A binder for this site on an enterobacterial RidA family protein had to cover two kinds of surface at once: a proline-rich loop, largely nonpolar apart from its backbone, and a neighbouring helix that mixed small hydrophobic side chains with charged and polar ones. All structures and binding outcomes here were computed, not measured.

Target sequence: MTREVLPAPLPDPAQPFSWITRGAGLLFTGHGPVRADGTLETGSSEKQIALTLSNLRDTLQAAGSNCDRVLQMTVWLCRVEDVPLLDRLYRQFFSAPWPNRATVIVERLVADGMNIEIAATALAGEQ

Starting binder, a 66-residue minibinder: SAEEEYRNVLHEAFRESEDPEERKRLLAAIYELRDMEVDNPDGRPSDEEFRELTRAYREMIERRRQ

A model of the two together, with the target as the first chain:
């Protein structure tokens, strides 16, 4: 088996997925605004975006990687007006040269009140 | 920043830990730091306090590697 599940600094998901997997020198990870107690942050978009980005960064760091090693990501937002807010907060985690990114506006994400989800692919850390 | 250095040492310790109880304590510290970042509370540690925490975890990592 070539897929490896790595530990993440987040509560175990209630649904059948892993926070982060490794294979072929890459990390694959997906995040929403999950709090330390496993519940979703459904408050302001600012809080949700900040928490989702922090969860992504912390999961990459726990895997021996970091935000500078992200190659590609997709960001799903429920509100087009959140795009400038995303970009302002995003600059606290990423810098030029920027990773590849697609930003998509959707009618709804999987949970009520959830305004953001991010999926990312990154270079794995050395050992 | 002092906070970033502390975050880095916590994740290094977490990555290297094989003790379930130590991993629980490290997760609690990581969660607490993330909550501070998102909520930005008044009781946030000073830069000096972050450096003291970093030093303590750095020493723990060094002892384990020996």
């Amino acid at each position: 088996m070539t897929r490896e599940v790595l530990p993440a600094p987040l509560p175990d998901p209630a649904q059948p997925f892993s926070w982060i997997t490794r294979g072929a020198g890459l990390l694959f990870t997906g995040h929403g605004p999950v709090r330390a107690d496993g519940t979703l942050e459904t408050g302001s978009s600012e809080k949700q975006i900040a928490l989702t980005l922090s969860n992504l960064r912390d999961t990459l760091q726990a895997a021996g990687s970091n935000c500078d090693r992200v190659l590609q990501m997709t960001v799903w937002l429920c509100r087009v007006e959140d795009v400038p807010l995303l970009d302002r907060l995003y600059r606290q985690f990423f810098s030029a040269p920027w990773p590849n990114r697609a930003t998509v506006i959707v009618e709804r994400l999987v949970a009520d009140g959830m305004n953001i989800e991010i999926a990312a692919t990154a270079l794995a850390g050395e050992q | 920043s002092a906070e970033e250095e502390y975050r880095n040492v916590l994740h290094e310790a977490f990555r290297e830990s094989e003790d379930p109880e130590e991993r629980k304590r490290l997760l609690a510290a990581i969660y607490e730091l993330r909550d501070m970042e998102v909520d930005n509370p008044d009781g946030r540690p000073s830069d000096e306090e972050f450096r003291e925490l970093t030093r303590a975890y750095r020493e723990m990592i060094e002892r384990r590697r020996q």

The binder's first two helices lay against the site, with the third away from it. Each variant was built on the incumbent, the best design up to that point.

Summary for Arg23Asn + Glu37Arg: a large predicted setback. Binder Arg23 had only grazed target Pro7, whereas Glu37 had formed a salt bridge with target Arg57 and a hydrogen bond to Ser54. The variant could not be placed reliably. Setting one arginine opposite another was the likelier cause, though the two mutations were not separated.

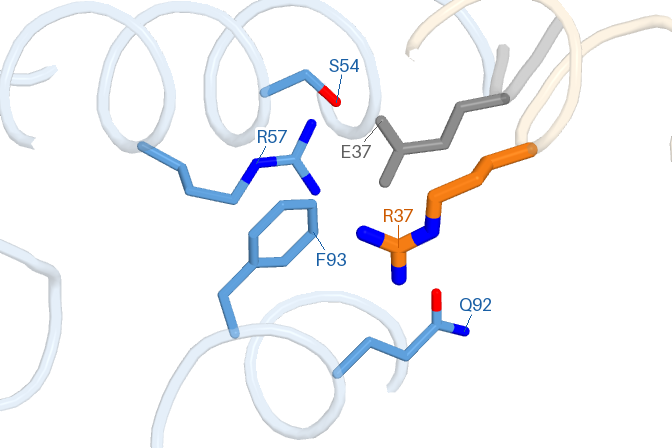
Glu37Arg near target Ser54 and Arg57, with the old side chain gray, the new one orange and target residues blue. These views use one predicted model apiece and draw its polar contacts as dashes; only those that persist from model to model count as bonds in the text.

Against the incumbent, Arg15Ser + Glu37Tyr likely lost on binding by a wide margin. In helix 1, Arg15 had hydrogen-bonded to the backbone of target Gln61 and rested on Ala62 and Gly64. Serine had far less reach, and tyrosine offered no negative charge to target Arg57. With no dependable pose, either change could have been responsible.

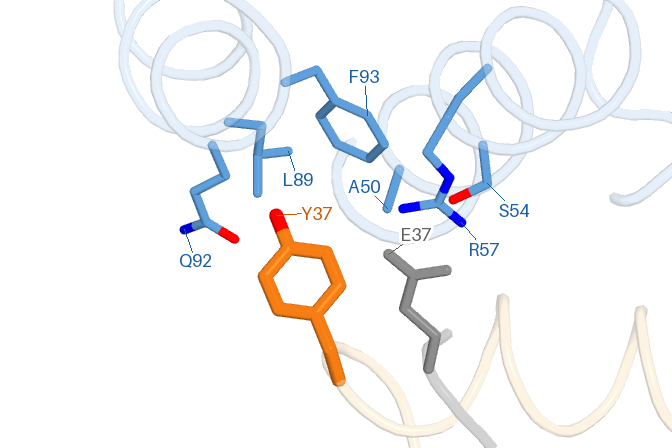
Glu37Tyr near target Ser54, Arg57 and Phe93.

As for Asn8Arg + Tyr31Arg + Val38Leu, the binder was predicted to bind much worse, with no settled pose. Asn8 had hydrogen-bonded to target Gln61, Val38 had touched target Leu51, and Tyr31 had covered target Pro9, Leu10, Pro11 and Ala36. Aromatic rings pack well against proline, so a flexible cation at position 31 was one plausible culprit among the three.

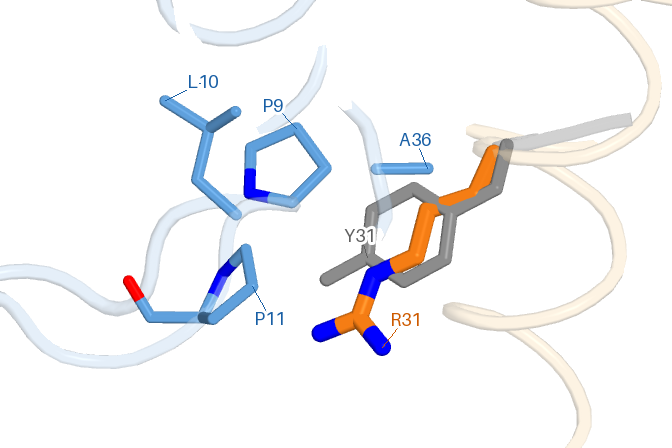
Tyr31Arg beside target Pro9, Leu10, Pro11 and Ala36.

Relative to the incumbent, Phe14Leu made the modelled interaction neither stronger nor weaker, and it was not kept. The helix 1 phenylalanine had lain against target Pro7, Ala8 and Ala62. Leucine made no persistent contact, and binder Ile30 also lost touch with target Pro9. These contacts apparently contributed less than their extent suggested.

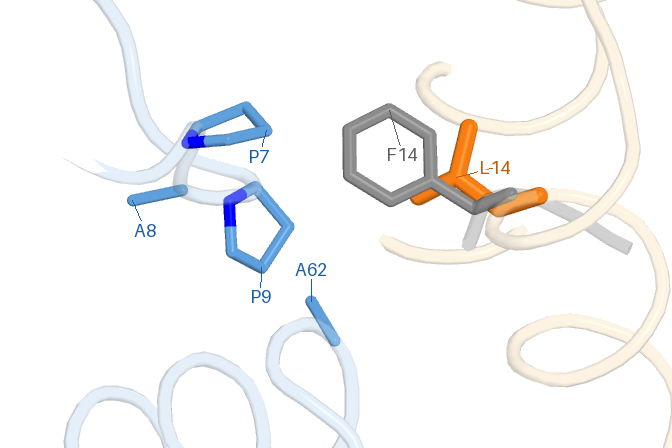
Phe14Leu beside target Pro7, Ala8, Pro9 and Ala62.

Glu37Ile amounted to a large predicted setback. This single mutation in helix 2 removed the carboxylate that had engaged target Arg57 and Ser54, and no trustworthy pose remained. Isoleucine could neither pair with the charge nor accept a hydrogen bond, which suggested that this spot needed a polar partner, preferably acidic.

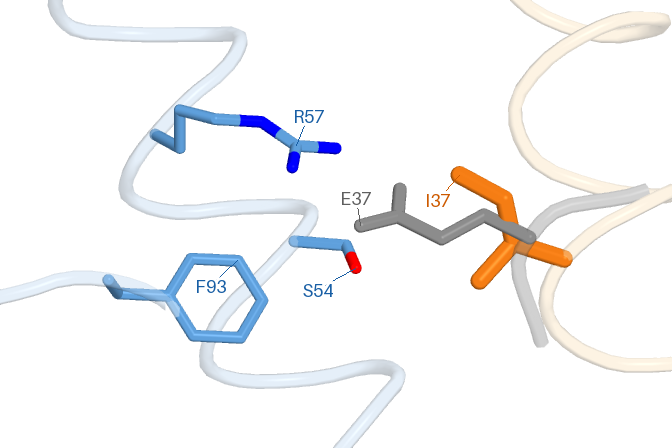
Glu37Ile near target Ser54, Arg57 and Phe93.

Against the incumbent, Phe14Leu + Arg34Glu + Glu37Gln likely lost heavily on binding. Arg34, in helix 2, had bridged both parts of the site: it hydrogen-bonded to the backbone of target Pro9 and to Asn55, lay along Leu51 and Ser54, and formed a salt bridge with Asp58. Glutamate would have faced that aspartate with a like charge, while Gln37 gave up the ion pair with target Arg57. The pose became uncertain. Since Phe14Leu alone had been neutral, suspicion fell on the charge changes.

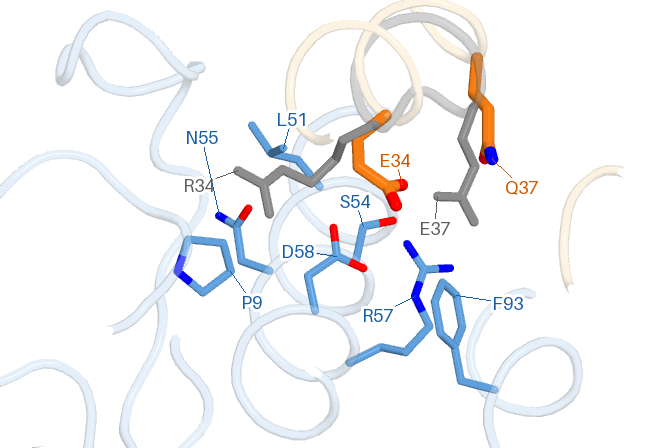
Arg34Glu + Glu37Gln, laid onto the earlier design's pose, with target Pro9, Asn55, Arg57 and Asp58.

With Arg7Glu + Arg23Tyr + Arg34Gln, the binder was expected to bind much worse, and its placement was unresolved. Arg7 had lain against target Arg57 and Gln61, so glutamate might have relieved a repulsion, and Arg23 had been peripheral. Gln34, however, was too short and uncharged to reproduce the arginine's network around target Asp58, which could have outweighed any benefit.

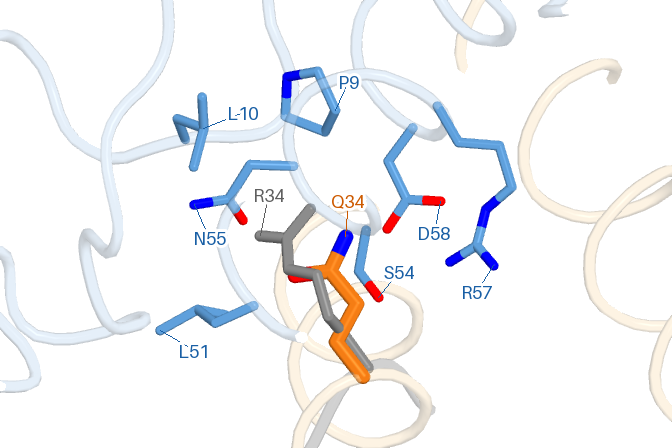
Arg34Gln, laid onto the earlier design's pose, with target Pro9, Asn55 and Asp58.

Relative to the incumbent, Val9Phe + Arg64Ile made the predicted interaction stronger, and this variant became the incumbent. Neither position, in helices 1 and 3 respectively, had lasting contact with the target before or after. Binder Arg15 gained a contact with target Ala63. Altered packing within the binder might have adjusted the helices, but the contacts left the gain largely unexplained.

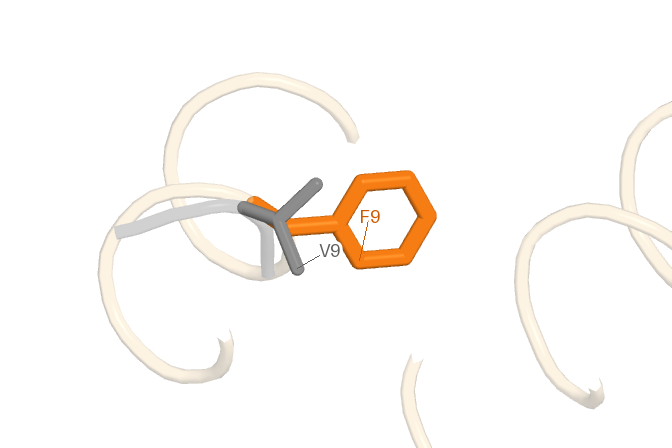
Val9Phe, with no target residue close enough to be drawn.

Summary for His11Leu + Met36Lys: a predicted improvement, and both were carried forward. In the incumbent, His11 had sat against target Pro9, Asp58, Gln61 and Ala62 and hydrogen-bonded to Gln61. Leucine kept those neighbours without the hydrogen bond, while position 36 stayed off the interface. Binder Arg7 lost its contact with target Gln61, Arg15 lost its bond to that residue's backbone, and Asp39 came near the like charge of target Glu41. A better nonpolar fit at position 11 could have offset these costs, although leucine was not tested alone.

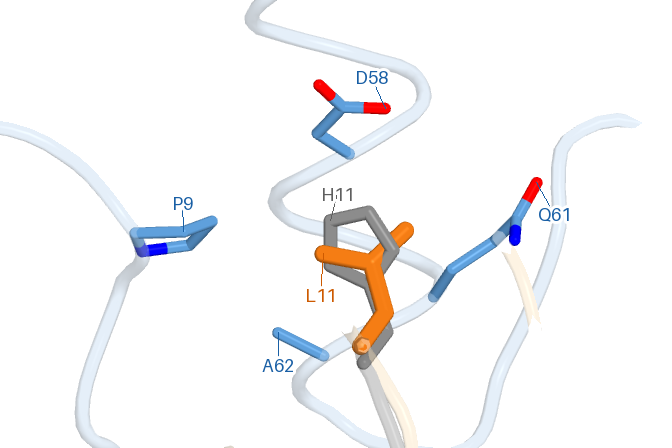
His11Leu among target Pro9, Asp58, Gln61 and Ala62.

Against the incumbent, Asn8Ser + Phe50Leu + Ile61Val likely won on binding, and all three were kept. The shorter Ser8 only brushed target Gln61, giving up the asparagine's hydrogen bond, so that bond appeared dispensable. The two helix 3 positions remained clear of the target. Binder Tyr31 acquired a hydrogen bond to the backbone of target Leu10, perhaps through a small shift, but no single mutation could be credited.

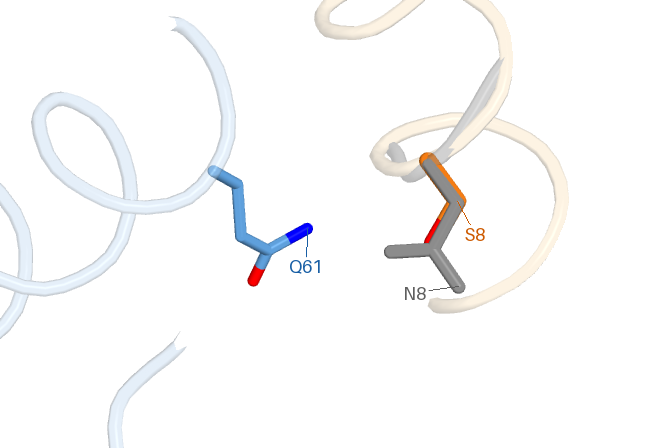
Asn8Ser beside target Gln61.

As for Ala56Arg, the binder was predicted to bind about as well as before, and the incumbent stayed. Neither side chain at this helix 3 position engaged the target. Elsewhere, binder Arg7 gained a salt bridge with target Asp58 and Tyr31 lost its bond to target Leu10, changes that may have cancelled out.

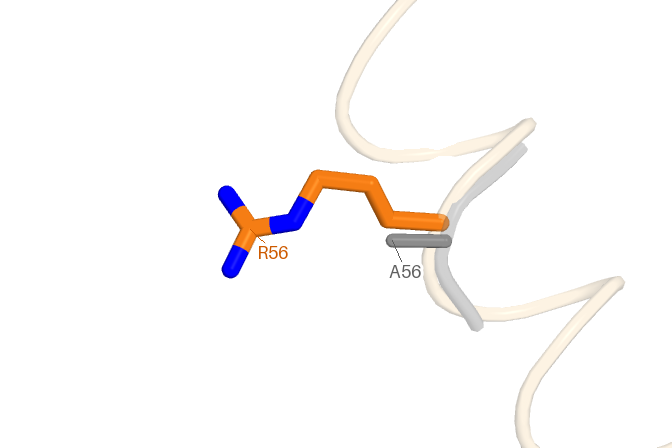
Ala56Arg, with no target residue close enough to be drawn.

Relative to the incumbent, Leu26Val + Asp39Thr made the computed interaction weaker. Position 26 was off the interface throughout. Thr39 removed the like-charge approach to target Glu41 but found no contact of its own, and Tyr31 again lost its hydrogen bond to target Leu10. Threonine also could not pair with target Lys47, as Asp39 had in the starting design. Alternatively, two β-branched residues might have suited helix 2 poorly.

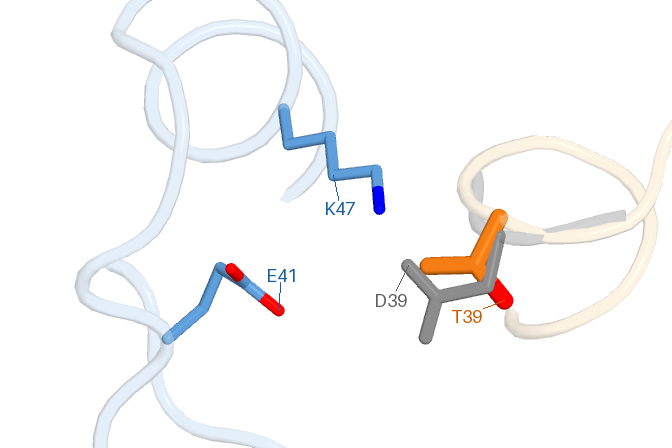
Asp39Thr near target Glu41 and Lys47.

Ser8Asp + Leu11Tyr came out as a large predicted setback, with no reliable pose. Leu11 had fitted among target Pro9, Asp58, Gln61 and Ala62, a space that had also accepted histidine but may have been too tight for tyrosine. Asp8 added a negative charge where serine had scarcely met target Gln61, and its share of the loss was unknown.

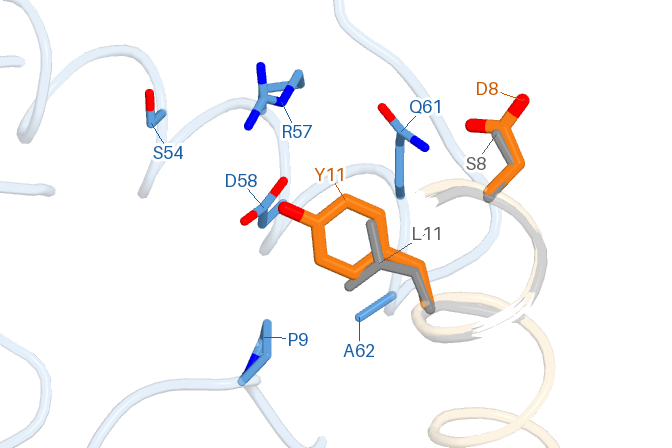
Ser8Asp + Leu11Tyr, laid onto the earlier design's pose, with target Pro9, Asp58, Gln61 and Ala62.

Against the incumbent, Arg15Ser + Leu27Trp likely lost on binding by a large margin. In helix 2, Trp27 extended the leucine's contact with target Pro9 to Leu10, Pro11 and Ala36. That was the patch under binder Tyr31, which lost both its packing and its hydrogen bond with Leu10, so the two rings may have competed. Meanwhile Ser15 kept target Ala62 but no longer reached Ala63 or Gly64, and binder Phe14 slipped off Ala62.

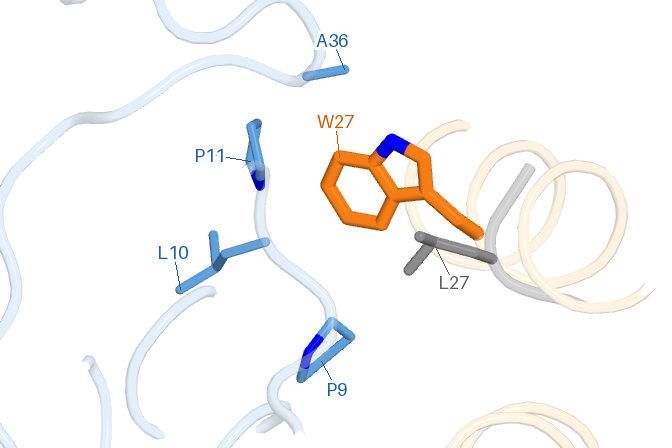
Leu27Trp against target Pro9, Leu10, Pro11 and Ala36.

With Arg44Ile, the binder was predicted to bind better, and the variant became the incumbent. Position 44, in the loop between helices 2 and 3, made no sustained target contact as either residue. An effect on loop shape or overall charge was possible, but the contacts offered no explanation.

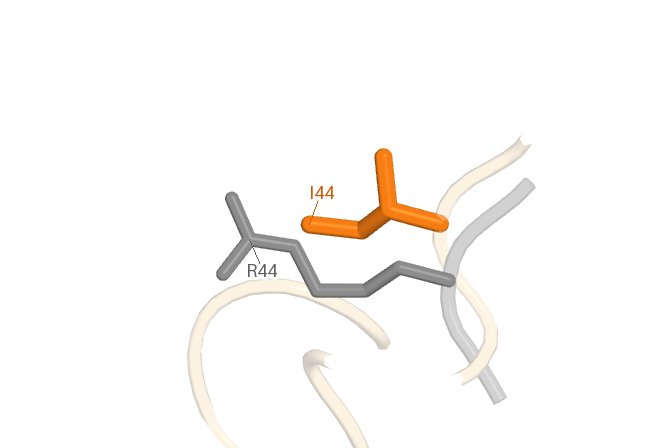
Arg44Ile, with no target residue close enough to be drawn.

Relative to the incumbent, Tyr31Thr + Glu37Gln + Val38Leu made the predicted interaction weaker. Thr31 retained target Ala36 but left Pro9, Leu10 and Pro11. Gln37 merely skimmed target Arg57, and Leu38 traded target Ala50 for Lys47 while keeping Leu51. Binder Leu11 and Arg34 also lost packing against target Ala62 and Asp58, respectively. New contacts from binder Arg7 to target Asp58 and Gln61, and from Leu27 to target Leu10, apparently did not compensate. The pose survived, so Glu37 was not indispensable in this background.

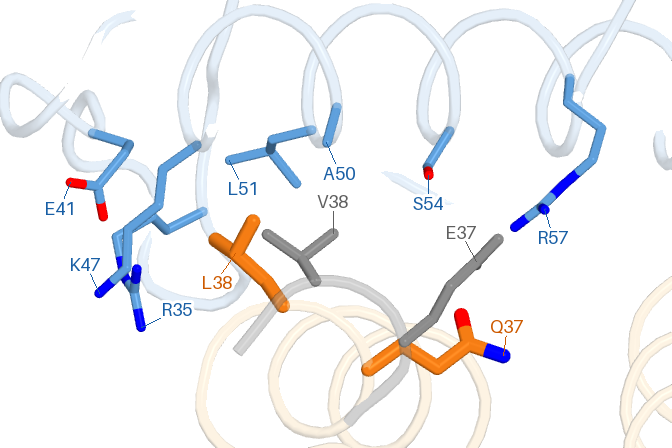
Glu37Gln + Val38Leu near target Lys47, Ala50, Leu51 and Arg57.

Summary for Ser8His + Arg15Tyr: a large predicted setback. His8 made no lasting contact, and Tyr15 kept target Ala62 and Ala63 while exchanging Gly64 for Pro7. Binder Phe14 lost target Ala62, and Leu27 gained target Leu10. Binder Tyr31 left target Pro9, touching Arg35 and hydrogen-bonding to the backbone of Val34 on the target. Such scattered changes suggested that the binder had shifted on the loop, possibly pushed by the new ring at position 15.

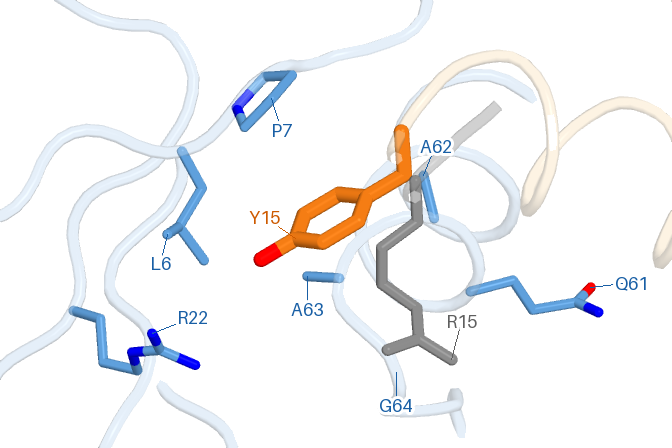
Arg15Tyr near target Pro7, Ala62, Ala63 and Gly64.

Against the incumbent, Arg7Trp likely lost heavily on binding, leaving no credible pose. In helix 1, Arg7 had rested against target Arg57 despite their shared charge. Removing that apparent repulsion did not help. Arginines can stack on one another, and this one had reached target Asp58 in some variants, so a flexible, polar side chain may have suited the spot better than a rigid indole.

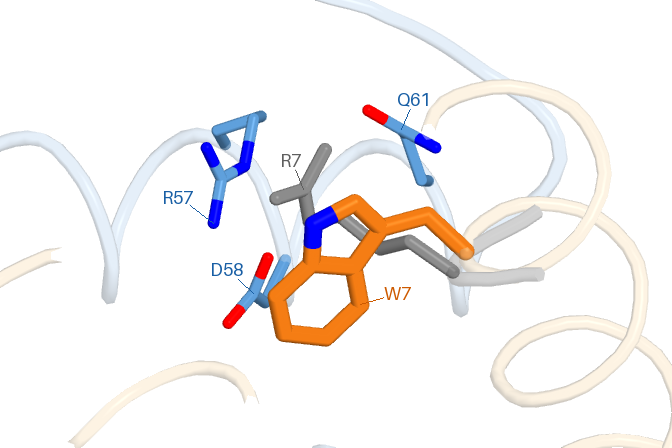
Arg7Trp near target Arg57, Asp58 and Gln61.

As for Arg34His, the binder was predicted to bind much worse and could not be positioned with confidence. Short and mostly neutral, histidine was unlikely to span the target's Pro9 backbone, Asn55 and Asp58 as arginine had. This single mutation supported the inference from the glutamate and glutamine variants that position 34 needed both reach and positive charge.

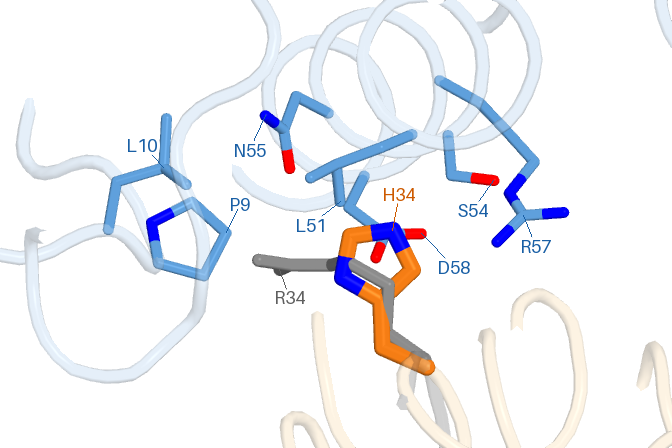
Arg34His among target Pro9, Leu51, Asn55 and Asp58.

The best design overall was the one completed by Arg44Ile, which also carried Asn8Ser, Val9Phe, His11Leu, Met36Lys, Phe50Leu, Ile61Val and Arg64Ile. It was predicted to bind far better than the starting design, with a confidently modelled interface.

Final sequence: SAEEEYRSFLLEAFRESEDPEERKRLLAAIYELRDKEVDNPDGIPSDEELRELTRAYREMVERIRQ

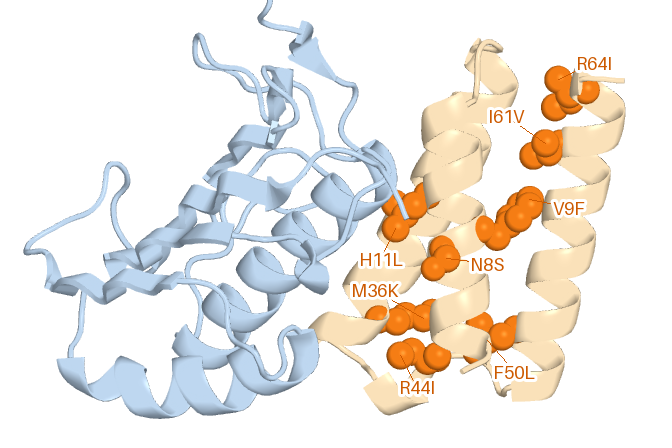
The whole final complex, with the target pale blue, the binder pale orange and side chains that differ from the start as orange spheres.

For this target, the predictions favored a conserved set of charged side chains along the target helix: binder Arg34 linking Asp58 and Asn55 to the Pro9 backbone, and Glu37 and Arg7 both meeting Arg57. Single replacements supported each of the three. Around them, with evidence from combined mutations only, they favored a compact hydrophobe such as leucine at position 11, an aromatic Tyr31 over the proline-rich loop with a modest Leu27 beside it, and a long Arg15 across target Ala62 to Gly64. Binder Val38 on target Ala50 and Leu51, and Asp39 paired with target Lys47, completed the edge, while position 14 tolerated leucine and position 8 a small serine.

The changes to avoid were removing or reversing the charge at 34 or 37, giving up the ring at 31, and probably adding large rings at 7, 11, 15 or 27. Most retained mutations lay off the interface, so the predictions favored preserving these contacts while varying the supporting scaffold.